# Antibody edits around a bacterial sulfur carrier's phenylalanine loop

An exposed phenylalanine with acidic neighbors is an unusual handhold: greasy in the middle, negatively charged around the rim. The target carrying it is a bacterial protein of the MoaD/ThiS family, small sulfur carriers with a ubiquitin-like fold. The binder is an antibody Fv, a heavy and a light variable domain. Both the structures and the verdicts on binding are computed from predictions, not measured, so whether any design really binds is unknown.

Target sequence: MNVKIYAAGFCSFEHIDEDGFMSLPEGASLNDVYRKLRVPYPLRKILFAAVNYKHVRLNTKLKDGDVVSLLSPRAGG

Starting binder, heavy then light chain: VH: EVQLVQSGAEVKKPGESLKISCQAFGYTFTDYDIEWIRQMPGQGLEWIGLIIPENSIANYNENFKGQATLSADKSSSTAYLQWSSLKASDTAMYFCARFGGGFSGSPYLDYWGQGTMVTVSS VL: DVVMTQTPLSLPVTPGEPASISCTSGQSVLRAGGTSLLHWYLQKPGQSPKLLIYKASNLESGVPDRFSGSGSGTDFTLKISRVEAEDVGVYFCSQAIRYPITFGQGTKLEIK

Residues are numbered sequentially along each chain. The phenylalanine is target F13, with E14, D17 and E18 close by. In the starting model, light-chain R31, A32 and R98 face those acids, while light-chain I97 lines up backbone to backbone with F13. Heavy-chain residues cover target F10 and reach R74. Each variant below is compared with the baseline, the best design so far.

## Heavy-chain N55H + light-chain G33Y

Heavy-chain N55, in CDR-H2, grazes target L71. Light-chain G33, in CDR-L1, lies near target D17 with no side chain to offer. Does the N55H + G33Y variant still hold onto the target as well as before?

No, it is predicted to hold on far less well, and the baseline stays. The model no longer settles on a reliable arrangement, so there are no new contacts to read. A bulky tyrosine in place of glycine may crowd the loop, but the two edits can't be separated.

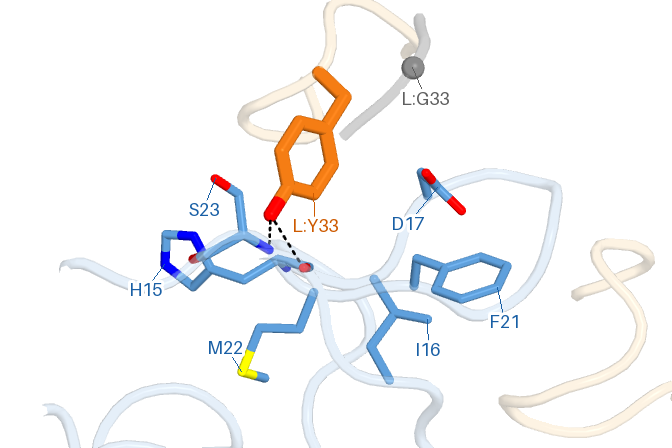
Light-chain G33Y, with the old residue in gray, the new one in orange and target residues including H15, D17 and F21 in blue. Each close-up shows one of several predicted models, with close polar atoms joined by dashes; only those that persist from model to model count as bonds in the text.

## Heavy-chain N55E + light-chain A32K

The same heavy-chain N55 now becomes acidic. Light-chain A32, in CDR-L1, pairs through its backbone with target E14 and touches H15 and D17. Does N55E + A32K reduce binding to the target?

No, it is predicted to increase it, and both edits join the baseline. K32 keeps the backbone pairing, adds a salt bridge to target D17 and hydrogen-bonds to the backbone of F21. E55 rests against L71, while neighboring heavy-chain E54 loses its salt bridge with target R74. A positive charge beside D17 probably helps, though the edits came together and neither can claim the gain.

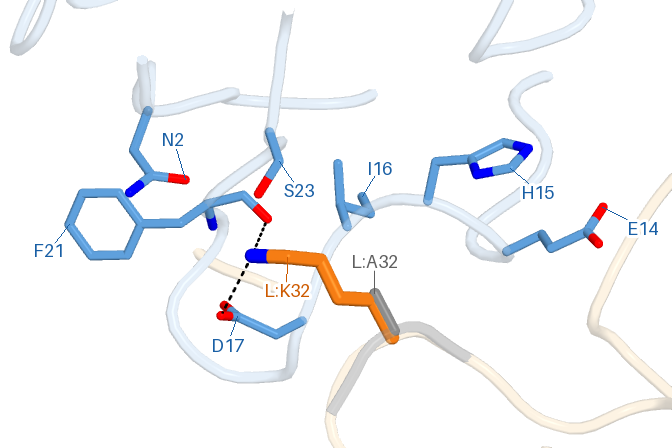
Light-chain A32K beside target residues E14, D17 and F21.

## Light-chain R31E

Light-chain R31, in CDR-L1, lies against target F13, E14 and E18, and its side chain hydrogen-bonds to the backbone of I16 and D17. Is the R31E variant a stronger or weaker binder than the baseline?

Much weaker, by prediction, so R31 stays. No dependable pose remains. The likely reason is charge: glutamate puts a negative group among target acids, where arginine offered a positive one.

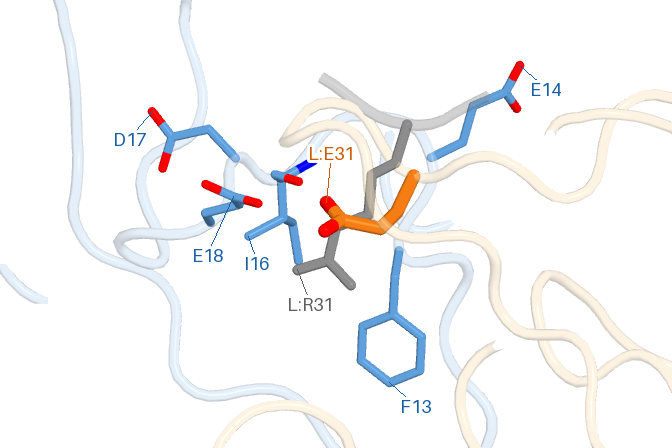
Light-chain R31E among target residues F13, E14, I16, D17 and E18.

## Heavy-chain I57L

Heavy-chain I57, in CDR-H2, presses against target L43. Does I57L make this binder stickier to the target?

No, it is predicted to be less sticky, and I57 stays. Leucine loses L43 and makes only glancing contact with target I46 and L47. The two side chains are equally greasy and equal in size, so the difference probably lies in their shape.

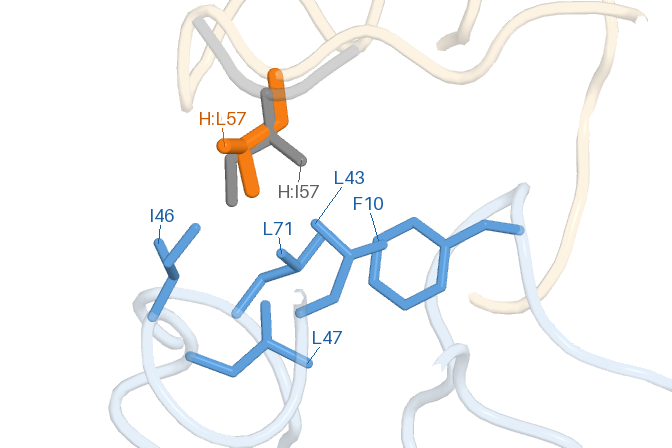
Heavy-chain I57L near target residues F10, L43, I46 and L47.

## Light-chain L37M + light-chain I97S

Light-chain L37, in CDR-L1, touches target F13. Light-chain I97, in CDR-L3, makes backbone hydrogen bonds to S12 and F13 while its side chain covers part of E14. Does the L37M + I97S variant hold on as well as the baseline?

No, the prediction is far poorer, and neither edit is kept. The modelled complex loses its reliable arrangement. Serine is smaller and more polar than isoleucine, which may hurt, but this pair can't show which edit does the damage.

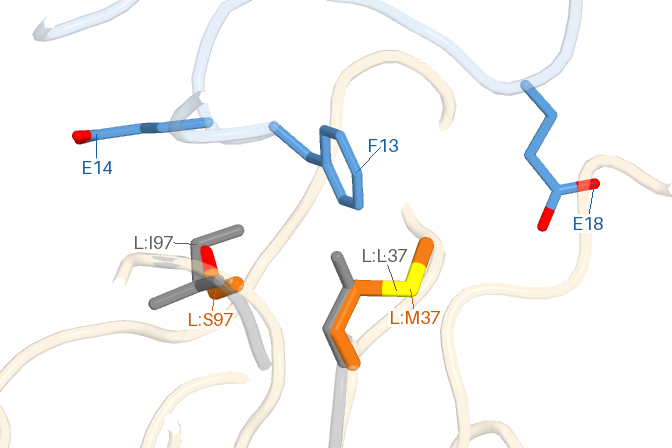
Light-chain L37M and I97S near target F13, E14 and E18, with the variant laid onto the earlier design's pose.

## Heavy-chain S104T

Heavy-chain S104, in CDR-H3, hydrogen-bonds through its side chain to the backbone of target E18. Does S104T reduce binding to the target?

No, binding is predicted to hold, with no gain to justify a change of baseline. T104 has no lasting contact with the target, and light-chain R98 lets go of S12. That S104 hydrogen bond seems to contribute little here.

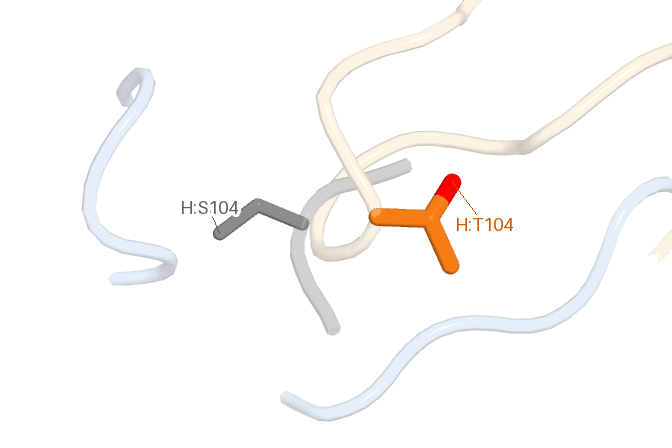
Heavy-chain S104T, with the old binder laid onto the new pose and no target residue close enough to be drawn.

## Light-chain I97N

Back to light-chain I97, with its backbone bonds to target S12 and F13 and its side chain against E14. Is the I97N variant stronger or weaker than the baseline?

Much weaker, the model predicts, so I97 remains. Both backbone bonds survive, and heavy-chain E55 even gains a hydrogen bond to target S72. What disappears is the side chain's contact with E14, which suggests that polar asparagine is a poor substitute for greasy isoleucine.

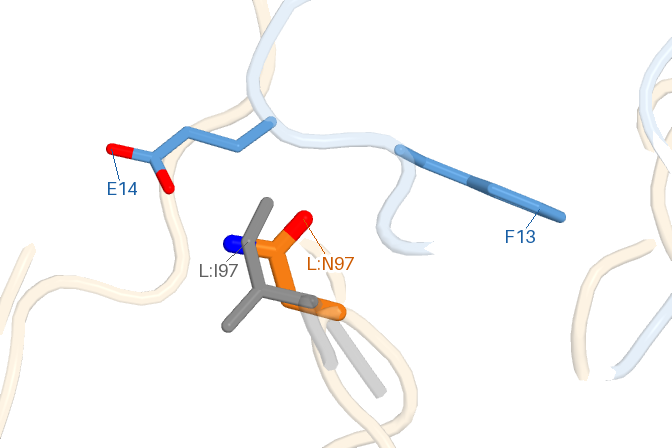
Light-chain I97N beside target F13 and E14.

## Light-chain R31H + light-chain R98H

Light-chain R31 still spans target F13, E14 and E18 and bonds to the backbone of I16 and D17. Light-chain R98, in CDR-L3, forms a salt bridge with E14 and touches S12, but also sits close to the like-charged R38. Does this double edit make the binder stickier?

No, it is predicted to be about equally sticky, and the baseline keeps both arginines. H31 still touches E14, D17 and E18, and H98 hydrogen-bonds to S12. Elsewhere, heavy-chain D31 gains a salt bridge with target R74, while heavy-chain I57 loses L43. The gains may offset the losses.

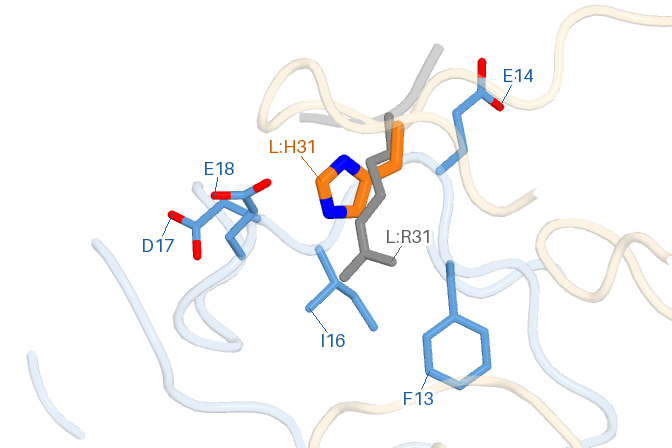
Light-chain R31H with target F13, E14, I16, D17 and E18.

## Light-chain L30W + light-chain R31H

Light-chain L30, in CDR-L1, brushes target E14; its neighbor R31 has the contacts just described. Does the L30W + R31H variant keep its hold on the target?

No, its predicted hold is far weaker, and both edits are dropped. No trustworthy pose emerges. R31H was tolerated alongside R98H, so the large tryptophan is a suspect, but L30W was never tried alone.

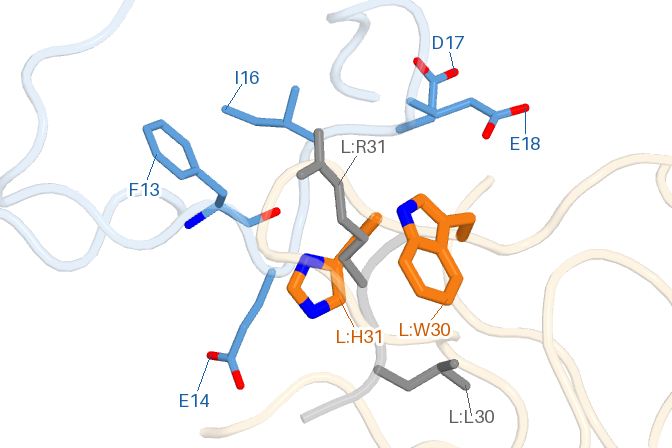
Light-chain L30W and R31H around target F13, E14, I16, D17 and E18.

## Heavy-chain G102R

Heavy-chain G102, in CDR-H3, has no lasting target contact in the current baseline. Does G102R reduce binding?

No, it is predicted to increase it, and R102 joins the baseline. The arginine only skims target A7 and L71, while heavy-chain F103 loses its contact with Y6. The contacts don't really explain the improvement.

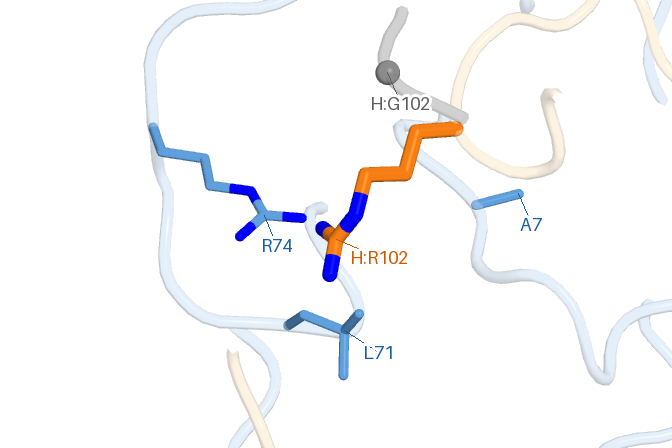
Heavy-chain G102R near target A7, L71 and R74.

## Light-chain I97A

Light-chain I97 still combines two backbone bonds, to target S12 and F13, with side-chain contact on E14. Is the I97A variant a stronger or weaker binder?

Weaker, according to the prediction, and the baseline is unchanged. Alanine keeps the backbone bonds but loses E14, and heavy-chain I57 loses both F10 and L43. Alanine is greasy but small, so isoleucine's bulk probably matters too.

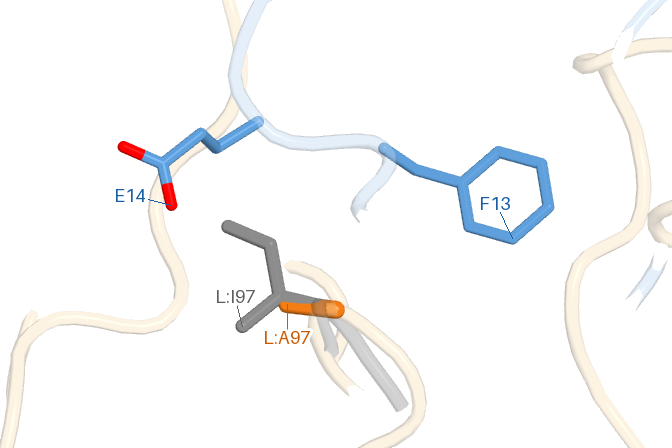
Light-chain I97A beside target F13 and E14.

## Heavy-chain R102I

Heavy-chain R102, itself a recent edit, skims target A7 and L71. Does R102I make the binder stickier?

No, less sticky by prediction, so R102 stays. I102 actually touches more of the target: A7, F13 and I16. Meanwhile, heavy-chain D33 loses its hydrogen bond to the backbone of G9, which may be part of the cost.

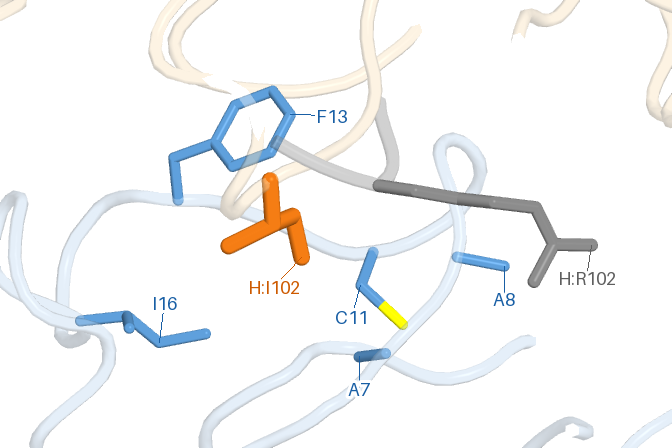
Heavy-chain R102I near target A7, A8, C11, F13 and I16, with the old binder laid onto the new pose.

## Heavy-chain P107W

Heavy-chain P107, in CDR-H3, rests against target F13. Does the P107W variant still hold on as well?

No, it is expected to hold on less well, and P107 is retained. Tryptophan also touches F13, but heavy-chain F99 loses that residue and light-chain R31 loses its bonds to the backbone of I16 and D17. The larger side chain may be disturbing its neighbors.

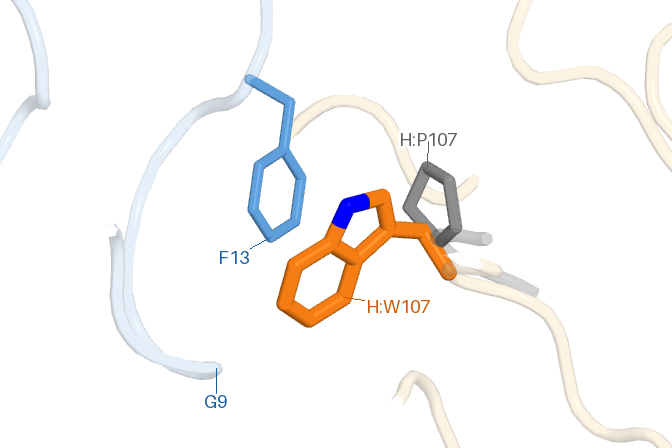
Heavy-chain P107W with target G9 and F13.

## Light-chain Y99V

Light-chain Y99, in CDR-L3, hydrogen-bonds to the backbone of target G9 and touches G9 and F10. Does Y99V reduce binding?

No, the model predicts an increase, and V99 enters the baseline. Valine keeps only the F10 contact, and heavy-chain I57 moves off F10. A small greasy side chain may suit F10, but the contact list alone wouldn't foretell a gain.

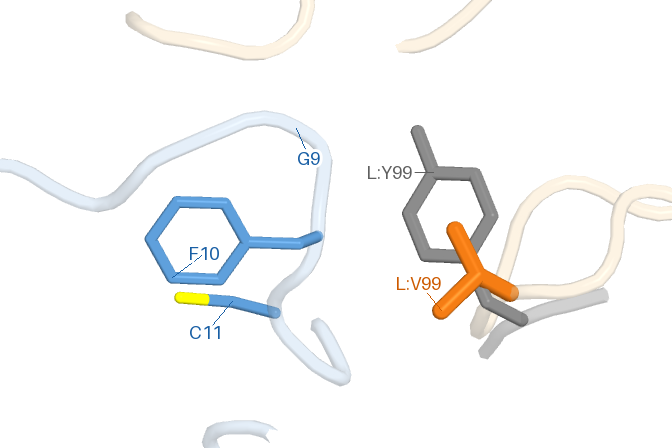
Light-chain Y99V near target G9, F10 and C11.

## Light-chain R31W

Light-chain R31 now touches target F13, E14, D17 and E18, with its two hydrogen bonds to the backbone of I16 and D17. Is the R31W variant stronger or weaker?

Much weaker, by prediction, and R31 stays. W31 keeps several contacts, but light-chain K32 loses its salt bridge with D17. Tryptophan also has no charge to offer the surrounding acids, a likely reason for the drop.

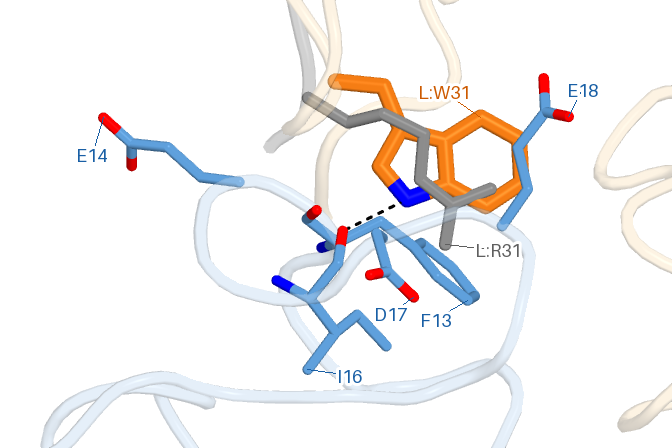
Light-chain R31W among target F13, E14, I16, D17 and E18.

## Heavy-chain F103T

Heavy-chain F103, in CDR-H3, lightly meets target G76 and G77. Does F103T make the binder stickier?

No, it is predicted to be about equally sticky, and F103 is kept. T103 has no lasting contact, heavy-chain S104 gains I16, and heavy-chain E54 loses its salt bridge with R74. F103 probably had little contact to lose.

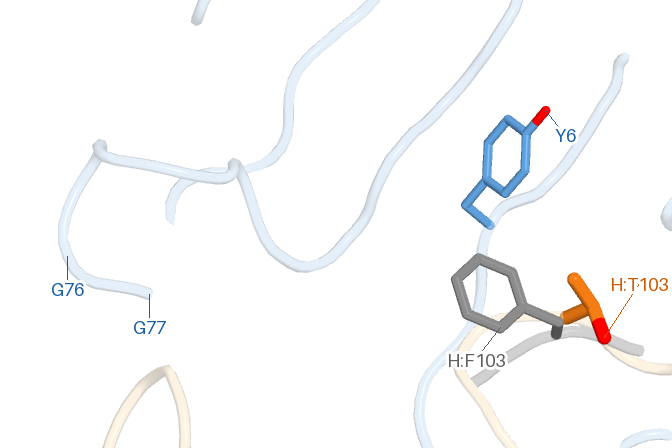
Heavy-chain F103T near target Y6, G76 and G77.

## What this target wants from a binder

The overall best design carries heavy-chain N55E and G102R with light-chain A32K and Y99V. It is predicted to bind far better than the start.

Final binder, heavy then light chain: VH: EVQLVQSGAEVKKPGESLKISCQAFGYTFTDYDIEWIRQMPGQGLEWIGLIIPEESIANYNENFKGQATLSADKSSSTAYLQWSSLKASDTAMYFCARFGGRFSGSPYLDYWGQGTMVTVSS VL: DVVMTQTPLSLPVTPGEPASISCTSGQSVLRKGGTSLLHWYLQKPGQSPKLLIYKASNLESGVPDRFSGSGSGTDFTLKISRVEAEDVGVYFCSQAIRVPITFGQGTKLEIK

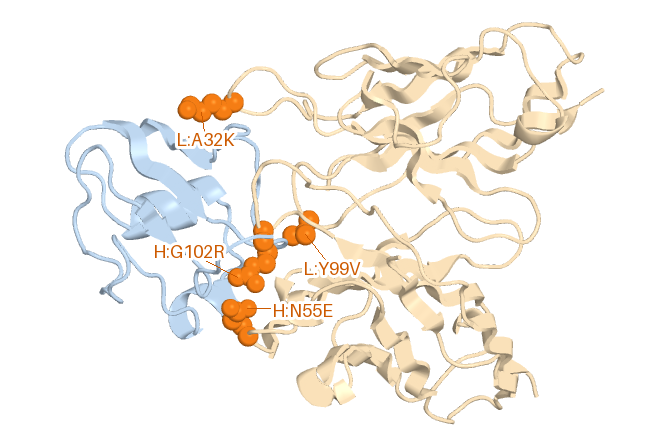
The whole final complex, with the target in pale blue, the binder in pale orange and the changed side chains as orange spheres.

The predictions favor positive charge opposite target E14, D17 and E18. Light-chain R31 and K32 supply it, and R98 adds a salt bridge to E14. At position 31, glutamate and tryptophan are both predicted to be very costly; histidine held level only when paired with R98H.

Beside F13 and E14, light-chain position 97 wants a bulky, greasy side chain. Asparagine and alanine both fare worse there even with the backbone bonds intact, and serine failed in a pair. Around F10 and L43, the predictions favor valine at light-chain 99 and isoleucine rather than leucine at heavy-chain 57. Near F13, compact P107 beats tryptophan.

On the R74 side, the final model has heavy-chain D31 and E54 forming salt bridges, with E55 against L71. Arginine at heavy-chain 102 does better than glycine or isoleucine, for reasons the contacts leave unclear. Heavy-chain 103 and 104 look tolerant of threonine.

What to avoid, then, is negative charge facing the acids, and lost bulk at light-chain 97. Large aromatics at light-chain 30 and 33 deserve caution, though neither was tested alone.